Mutating an antibody Fv against the PLK4 cryptic POLO box 1 domain

The target was the cryptic POLO box 1 (CPB1) domain of the serine/threonine-protein kinase PLK4 from Aedes aegypti.

Target sequence: KKRLDIPPLNTARLLPNRHKTKNAILSIRSSGEVVLEFIKFKTRYKENRVVDVCRISSDGLRFVLYHPDGGKGVPIEEEPPDLPPGGADSIFSYENLPEKHWKKYQYAARFVQMVKAK

Starting Fv, with heavy (HC) and light (LC) chains each numbered sequentially: VH: QVQLQQSGPRLVRPSQTLSLTCAISGDSISKNNIPWSWIRQSPSRGLEWLGRTYYNKNWNDDYAVSVKSRITVNPDTSRNQFTLQLNSVTPEDTALYYCARHGEEDILALGNLGYWGQGTLVTVSS VL: QSALTQPASVSGSPGQSITISCTGTSSDVSYLNAVSWYQQHPDKAPKVLLYEVDDRPSGVSSRFSGSKSGNTASLTISGLQAEDQADYHCSSLTRSFLTVFGGGTKLTVL

Structure prediction before any mutation:
């Protein structure tokens, strides 16, 4: 079976950064954590909301996934949504990250590369 | 329907500046995080990406190392177009030039050139 | 010298499967970031077949599939058809976030 074949991302010595796209907000926090907030338009609320969050440790070795407000999402704010009271939906190591999440990790790594190149 | 229409001269003398224009219909050049690129193709070099411009907080540019000292890609929001300027051309710059737009599926909008102009063959000779 | 190496030509018969490789030749491209594949018929602009290694845009046949292992990405065309005869190009991003193309592969359908 395939493995995630890119090196772990690393945000050491990078300043905080926030990059908004149509479908996501990608950020490097002051802690060095990389956060991906995925956005969907919610017709019930008539607004874009954050429905999935991925947090990746500064050394790239820990991946945390959760769904704000049970998948209903929360409004977009300057700070990423906190973990729900029930905790994260999933926590994975880099080495054991399921294939369905590899593209999320790769996008985060690409964002970090972009920050380093600028 | 996104369409890219190219224009510009087909013959350029050595040492002059090659200038091409890509007019956009069915889309806006100002869309956030959508790169607008120039690519060229020749029998000896194949496809060669030259550079791109995109808006994120400010206009940003990326240029291929091989042409970085001579290239400018400029957005023109009022005319909904973008231009290629390549200075100090030589016969090695003879190629079929394309403009292209990235698709909408990539969060960072890179790596998927989904829309292409018709191509403009530019000959550099005296 | 292309940063991405492709075979100059490949051939196959109708109904067969063929694979075209794309290999990163330097440390700048060897892990093959954001690989895309393009089909180009004579006198036409390239058309994207795959992006992000294996994602297929709407309207592209499922006969086209992609994979990556180490420093090599592959395009596989199953059920080869006469209209698949074309040039095929791969692309990737460098570590500096720049786009590079392979040298191209001419596919001949016998």
């Amino acid at each position: 079976k395939k493995r995630l074949d890119i090196p772990p991302l690393n945000t050491a010595r990078l300043l905080p950064n926030r990059h908004k796209t149509k479908n996501a907000i990608l950020s490097i926090r002051s802690s060095g954590e990389v956060v991906l907030e995925f956005i969907k338009f919610k017709t019930r609320y008539k607004e874009n909301r954050v429905v999935d969050v991925c947090r990746i440790s500064s050394d790239g070795l820990r991946f945390v996934l959760y769904h704000p407000d049970g998948g209903k999402g929360v409004p977009i704010e300057e700070e990423p949504p906190d973990l729900p009271p029930g905790g994260a939906d999933s926590i994975f190591s880099y080495e054991n990250l399921p294939e369905k999440h590899w593209k999320k990790y790769q996008y985060a790594a690409r964002f970090v590369q972009m920050v380093k190149a600028k | 329907q996104v369409q890219l229409q190219q224009s510009g001269p087909r013959l350029v003398r050595p040492s002059q500046t090659l200038s091409l224009t890509c007019a956009i219909s069915g889309d806006s050049i100002s869309k956030n995080n959508i790169p607008w690129s120039w690519i060229r193709q020749s029998p000896s070099r194949g496809l060669e990406w030259l550079g791109r411009t995109y808006y994120n907080k400010n206009w940003n540019d990326d240029y291929a190392v091989s042409v970085k000292s001579r290239i400018t890609v400029n957005p023109d929001t009022s005319r909904n177009q973008f231009t290629l300027q390549l200075n100090s051309v030589t016969p090695e710059d003879t190629a079929l030039y394309y403009c292209a737009r990235h698709g909408e599926e990539d969060i960072l909008a890179l790596g998927n050139l989904g829309y292409w102009g018709q191509g403009t063959l530019v000959t550099v000779s005296s | 010298q292309s940063a991405l190496t492709q075979p100059a030509s490949v051939s196959g018969s109708p109904g067969q499967s063929i694979t075209i490789s794309c290999t990163g030749t330097s440390s700048d491209v060897s892990y093959l970031n954001a690989v895309s594949w393009y089909q180009q018929h004579p006198d036409k602009a390239p058309k994207v077949l795959l992006y992000e290694v294996d994602d297929r845009p709407s309207g592209v046949s499922s006969r086209f599939s992609g994979s990556k292992s180490g420093n090599t990405a592959s395009l596989t065309i199953s059920g080869l058809q006469a209209e698949d005869q074309a040039d095929y190009h791969c692309s990737s991003l460098t570590r500096s976030f720049l786009t590079v193309f392979g040298g191209g592969t001419k596919l001949t359908v016998l």

All structures and binding effects described here were predicted by computer, not measured in a lab.

The first design carried LC L32→F, and its predicted binding stayed about level with the starting Fv, the initial reference. The leucine had no consistent target contact, whereas the phenylalanine lay against target R110, Q113 and M114 and made a backbone hydrogen bond to R110. However, the pose shifted, and contacts including the salt bridge from LC K68 to target D5 were lost. Gains and losses may have cancelled, and the mutation was not kept.

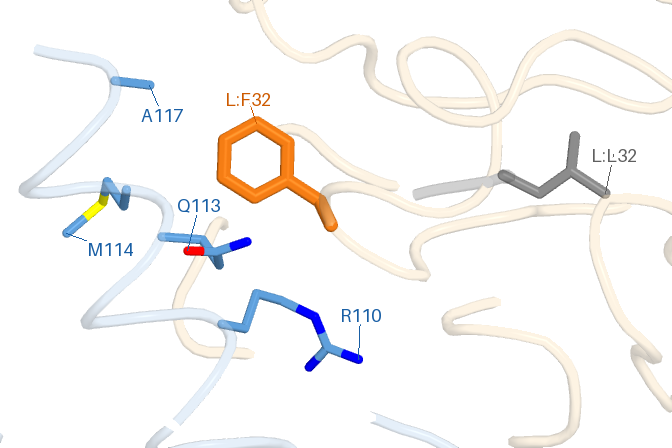
LC L32→F near target R110, Q113 and M114, with the old binder laid onto the new pose, the old side chain gray, the new one orange and target residues blue. Dashes in these pictures mark polar contacts in a single prediction; only those that persist from model to model count as bonds in the text.

For the variant with LC D55→G and LC F97→E, predicted affinity declined steeply. LC D55 had formed a salt bridge with target K103, and LC F97 had rested on target R110 and M114. The mutant could not be placed reliably and was dropped. Removing a charge pair and putting a carboxylate beside a methionine were both plausible costs, but they could not be separated.

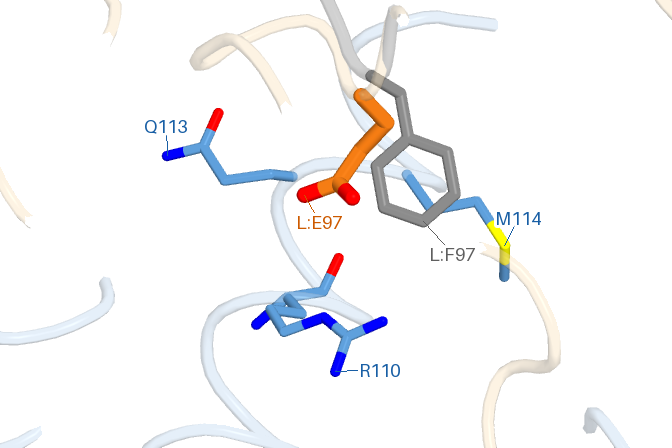
LC F97→E with target R110, Q113 and M114.

Following HC L108→Y, LC A34→E and LC E52→A, modelled binding was greatly reduced. In the reference, HC L108 sat against target H19 and F111, LC A34 grazed target R110, and LC E52 formed a salt bridge with that arginine. No trustworthy pose emerged for the mutant, so the reference stood. The tyrosine may have been too bulky, or the new glutamate a poor substitute for the one removed.

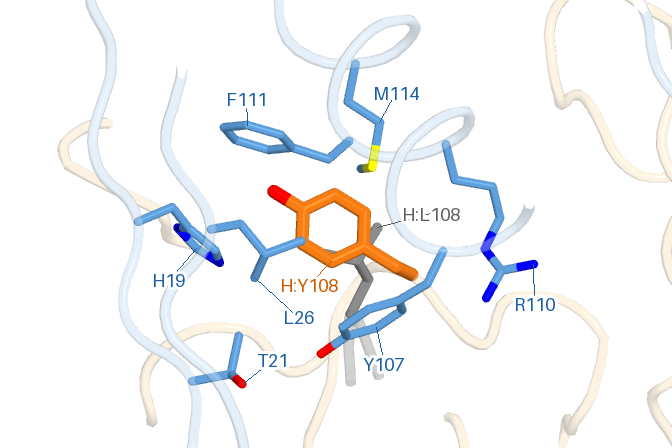
HC L108→Y among target H19, L26, Y107, F111 and M114.

The predicted effect of HC I107→H, HC L110→D and LC S96→G was stronger binding, and this design became the reference. HC I107 had leaned on target T21, while the histidine lay against target H19 and hydrogen-bonded to it. HC position 110 only brushed target R110 before and after, and LC G96 came just within reach of target A117. The new polar contact may have helped, as might an acid near so basic a surface, but no mutation was tested alone.

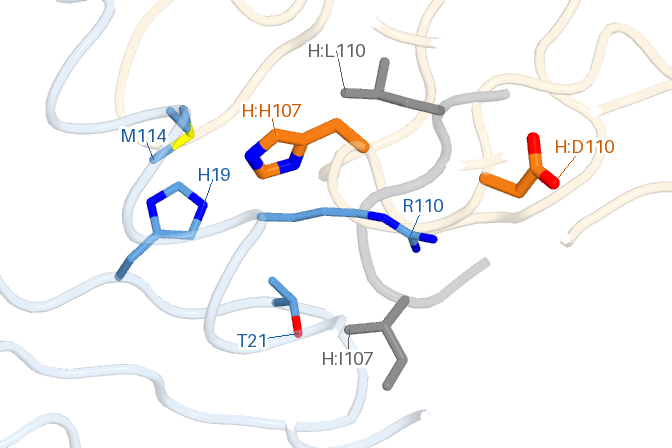
HC I107→H and HC L110→D near target H19, T21 and R110, with the old binder laid onto the new pose.

Predicted binding after HC N33→V, HC D110→F and LC N33→T was weaker. The valine extended packing from target T21 to H19 and K20, and the phenylalanine reached target M114. The threonine, though, lost the hydrogen bonds that LC N33 had made to target R110 and Q113, and HC D106 lost its bond to target Y107. Extra nonpolar contact apparently did not repay the polar losses, and the set was discarded.

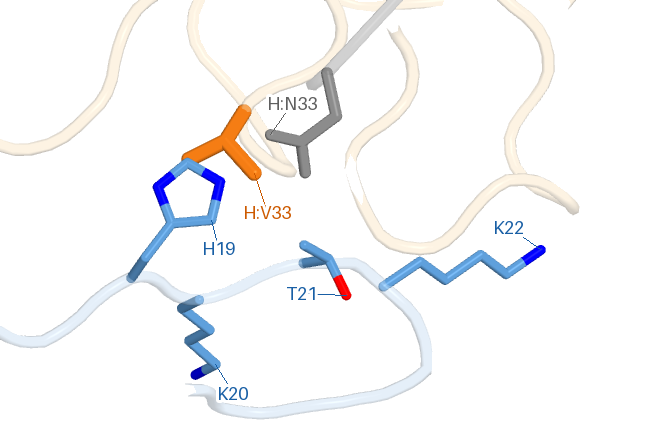
HC N33→V beside target H19, K20 and T21.

With LC N33→D and LC F97→M, computed binding went up slightly, and both were carried forward. The aspartate replaced hydrogen bonds to target R110 and Q113 with a salt bridge to R110, plus packing and a hydrogen bond at Q106. The methionine covered target R110 as well as M114, where the phenylalanine had covered only M114 in this reference. An arginine offers both a charged tip and a greasy stem, so either mutation could have contributed.

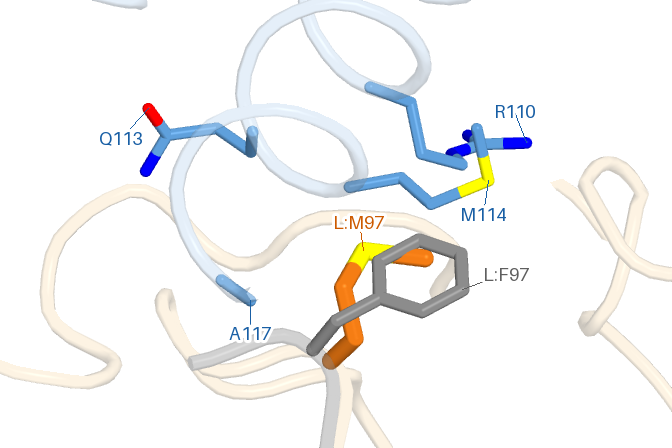
LC F97→M near target R110, Q113 and M114.

For the design with HC N56→S and HC E105→D, modelled affinity declined, and neither was kept. HC position 56 was only marginally in touch with target H19 either way, and the shorter acid preserved the packing and salt bridge at target K22. Those local contacts did not explain the drop. It may instead have reflected HC D106 losing its hold on target T21 and Y107.

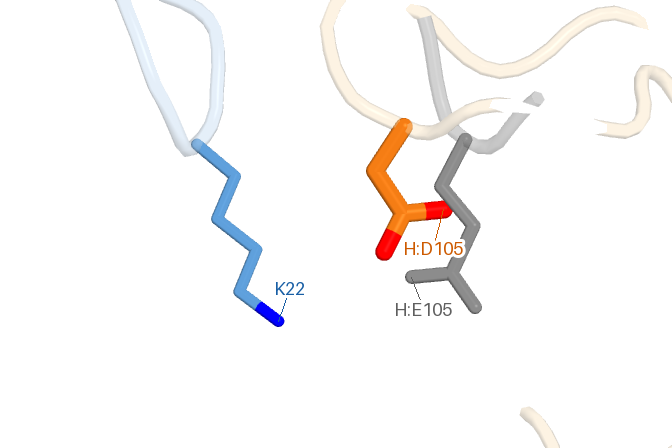
HC E105→D next to target K22.

Following HC H107→I and LC G96→N, predicted binding was slightly enhanced, giving a new reference. Restoring the isoleucine gave up the hydrogen bond and packing at target H19, while the asparagine skimmed target A117 just as the glycine had. The contacts offered no reason for the gain, though the result suggested that the histidine had not been essential.

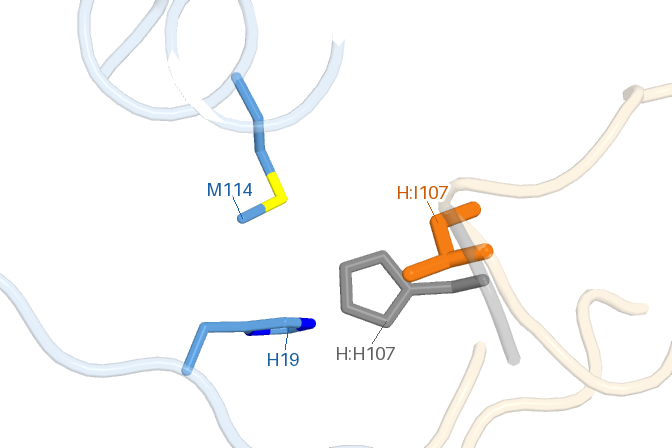
HC H107→I with target H19 and M114.

The expected effect of LC L32→F on this reference was slightly stronger binding, and it was retained. Where the leucine had no lasting contact, the ring packed along the target helix at A109, R110 and Q113. Neighbouring LC Y31 moved from target I6 to Q113, although the salt bridges from LC D33 to target R110 and from LC K68 to target D5 disappeared. The same mutation had been neutral in the starting Fv, so the value of the larger side chain seemed to depend on its surroundings.

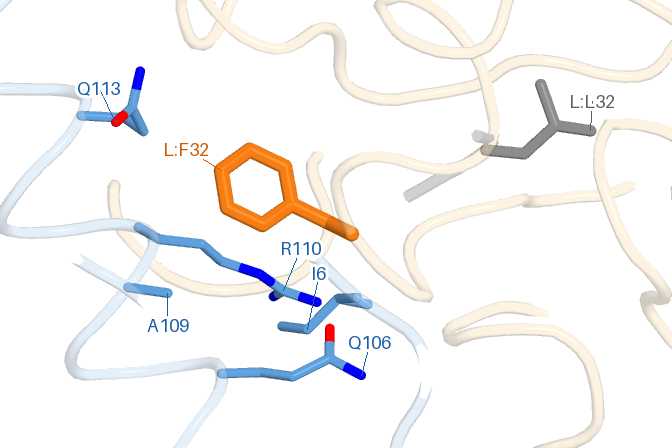
LC L32→F by target A109, R110 and Q113, with the old binder laid onto the new pose.

Computed binding after HC N60→D and HC E105→D was about the same, so the reference was unchanged. HC D60 turned a glancing contact with target K118 into a salt bridge, while HC D105 lost the glutamate's bridge to target K22. One charge pair may simply have been traded for another.

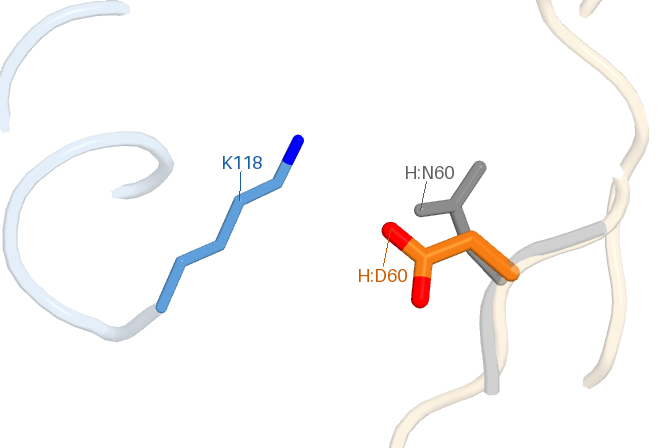
HC N60→D beside target K118.

With HC K57→M and HC L108→V, predicted binding stayed roughly put, and neither was adopted. The methionine lost the lysine's hydrogen bond to the backbone of target R18. HC L108 had nestled among target H19, L26, Y107, R110, F111 and M114, whereas valine kept only the F111 packing and the backbone hydrogen bond to R110. New hydrogen bonds from HC N33 and HC N56 to target H19 may have compensated.

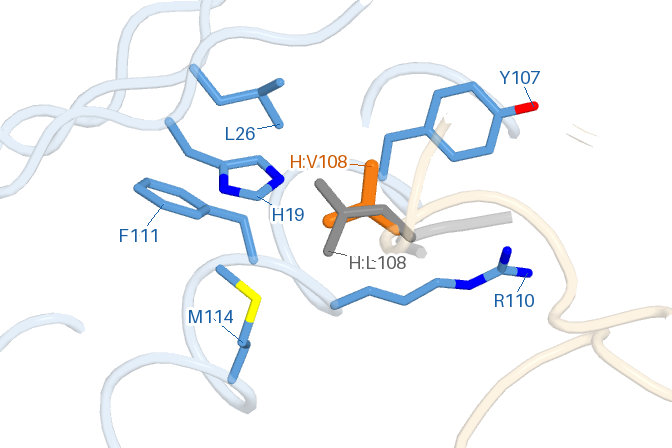
HC L108→V among target H19, L26, Y107, R110, F111 and M114.

For the HC K57→Y variant, computed affinity declined, and the lysine stayed. In place of the bond to the backbone of target R18, the tyrosine made its own hydrogen bond to R18 and lay across R18, H19 and K20. Meanwhile, HC N33 lost its bond to the target K20 backbone and HC E105 its salt bridge with target K22. The ring probably gained its contacts at the expense of more useful ones nearby.

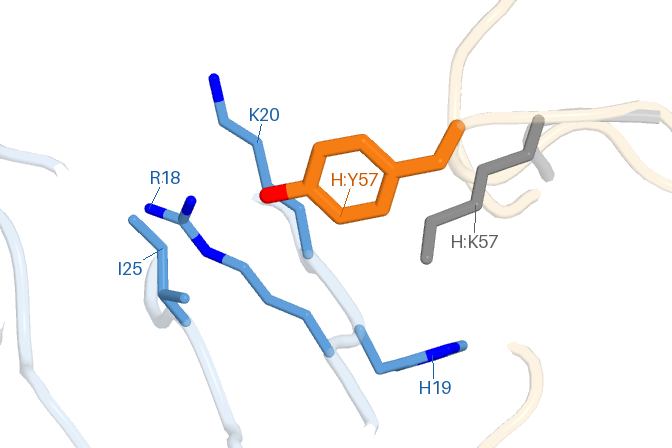
HC K57→Y alongside target R18, H19 and K20.

Following HC N33→T and LC R95→T, predicted binding was sharply reduced, and the pair was dropped. HC N33 had hydrogen-bonded to the target K20 backbone and pressed against T21, but threonine hardly reached that strand. The backbone hydrogen bond between LC position 95 and target Q113 survived. That made the HC mutation the likelier cause, although it was not isolated and HC N56 and HC K57 also lost their bonds to the strand's backbone.

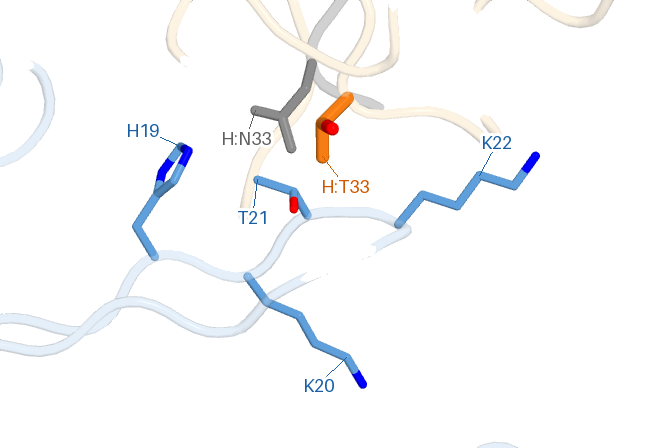
HC N33→T near target K20, T21 and K22.

The expected effect of HC K57→Q with LC D33→N was weaker binding, leaving the reference in place. The glutamine lost the bond to the target R18 backbone and found no stable partner. The asparagine still bonded to target Q106 and replaced a close approach of like charges at target D5 with a hydrogen bond. That looked favourable locally, but may have been outweighed by losses that included the salt bridge from HC E105 to target K22.

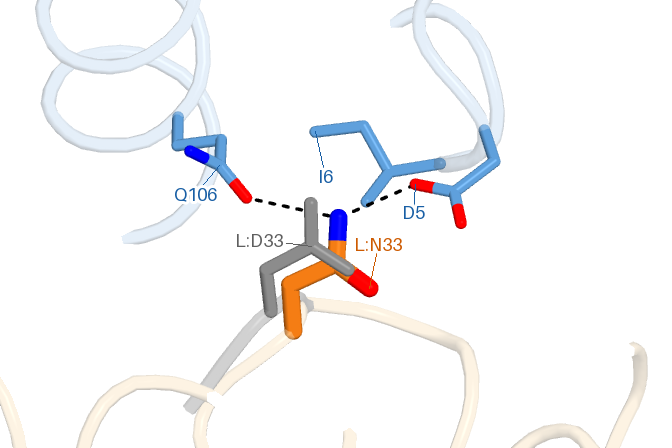
LC D33→N with target D5, I6 and Q106.

Modelled binding after HC N32→E and HC N56→Y was weaker, and neither was retained. The glutamate gave up the asparagine's hydrogen bond to the target K20 backbone and made no steady contact of its own. The tyrosine preserved the contacts of HC N56 with target H19 and the K20 backbone, and added packing on K20. As with HC K57→Y, more aromatic surface seemed not to offset lost polar bonds along this strand.

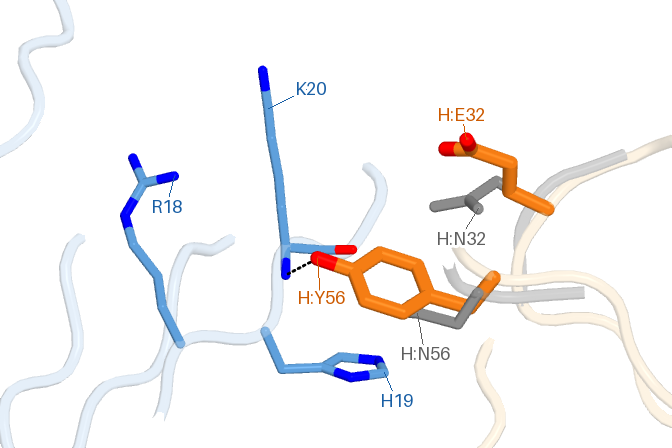
HC N56→Y and HC N32→E by target R18, H19 and K20.

With HC A109→K and LC T99→V, predicted binding went up slightly, and this design became the reference. The alanine had scarcely met target R110, whereas the lysine lay against target Y107, and HC N56 gained a hydrogen bond to target H19. LC position 99 had no regular target contact in either form. A long lysine side chain suits an aromatic neighbour, but an indirect contribution from the valine could not be excluded.

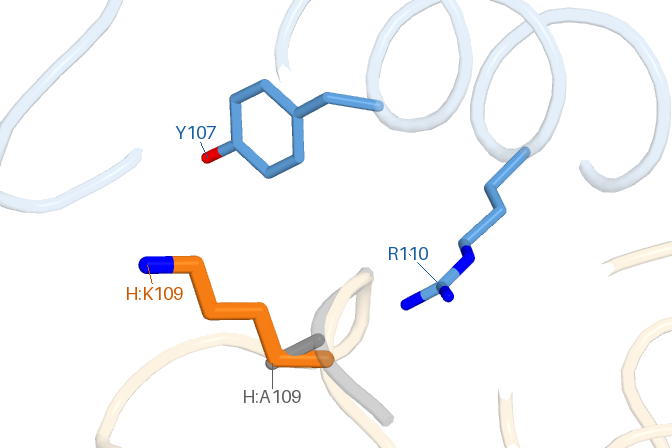
HC A109→K near target Y107 and R110.

For the variant with HC N56→Q and HC L108→E, predicted affinity fell a long way, and the design was rejected. HC N56 had packed and hydrogen-bonded at target H19, and HC L108 had occupied the largely hydrophobic patch around target L26, Y107, F111 and M114. The mutant had no dependable pose. Burying a carboxylate in that patch was the most plausible problem, though the longer glutamine could have added to it.

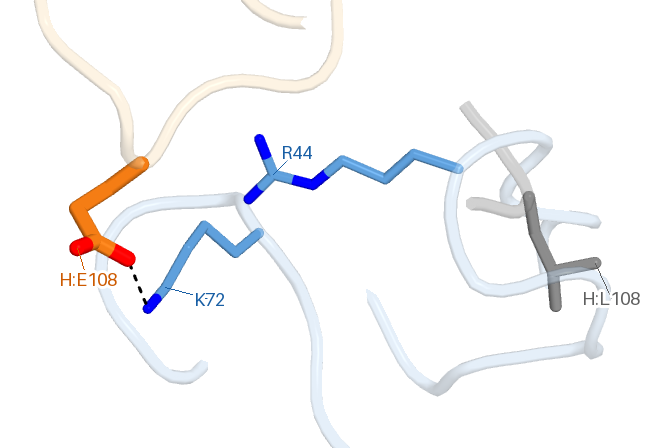
HC L108→E with target R44 and K72, the old binder laid onto the new pose.

The best design overall was the one that introduced HC A109→K and LC T99→V, and it was predicted to bind far better than the starting Fv, with a confidently modelled interface. It also carried HC L110→D, LC L32→F, LC N33→D, LC S96→N and LC F97→M, while HC position 107 had returned to isoleucine.

Final sequence: VH: QVQLQQSGPRLVRPSQTLSLTCAISGDSISKNNIPWSWIRQSPSRGLEWLGRTYYNKNWNDDYAVSVKSRITVNPDTSRNQFTLQLNSVTPEDTALYYCARHGEEDILKDGNLGYWGQGTLVTVSS VL: QSALTQPASVSGSPGQSITISCTGTSSDVSYFDAVSWYQQHPDKAPKVLLYEVDDRPSGVSSRFSGSKSGNTASLTISGLQAEDQADYHCSSLTRNMLVVFGGGTKLTVL

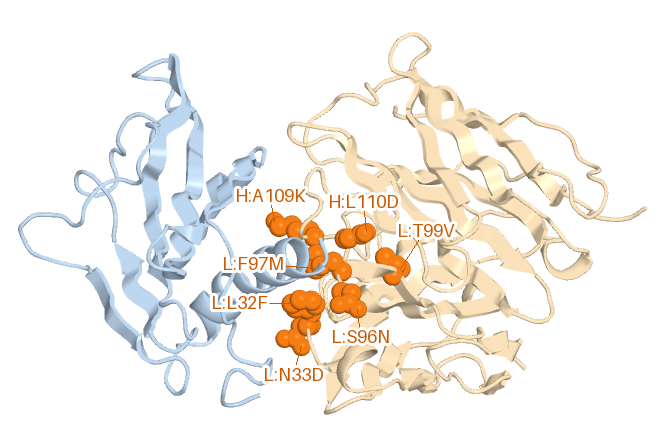
The whole final complex, with the target pale blue, the binder pale orange and side chains that differ from the start as orange spheres.

Taken together, the predictions favoured an aliphatic residue at HC position 108, with leucine filling the patch between the target's strand and helix and valine tolerated. Along the target strand from R18 to T21, they favoured hydrogen bonding from HC N32, HC N33, HC N56 and HC K57. On the helix, they favoured aromatic or flexible nonpolar packing from LC Y31, LC F32 and LC M97 around target R110, Q113 and M114, with HC D106 and HC K109 against target Y107 and LC D33 bonding to target Q106. Acids met the basic residues, pairing HC E105 with target K22, LC E52 with target R110 and LC D55 with target K103.

The changes to avoid, on these predictions, were a charge or a large ring at HC position 108, an acid at LC position 97, removal of LC E52 or LC D55, and replacement of the HC asparagines facing the strand. Those warnings all came from combined mutations, and only tyrosine at HC position 57 was unfavourable when tested alone. Along the strand in particular, added packing was a poor trade when it disturbed existing hydrogen bonds and salt bridges.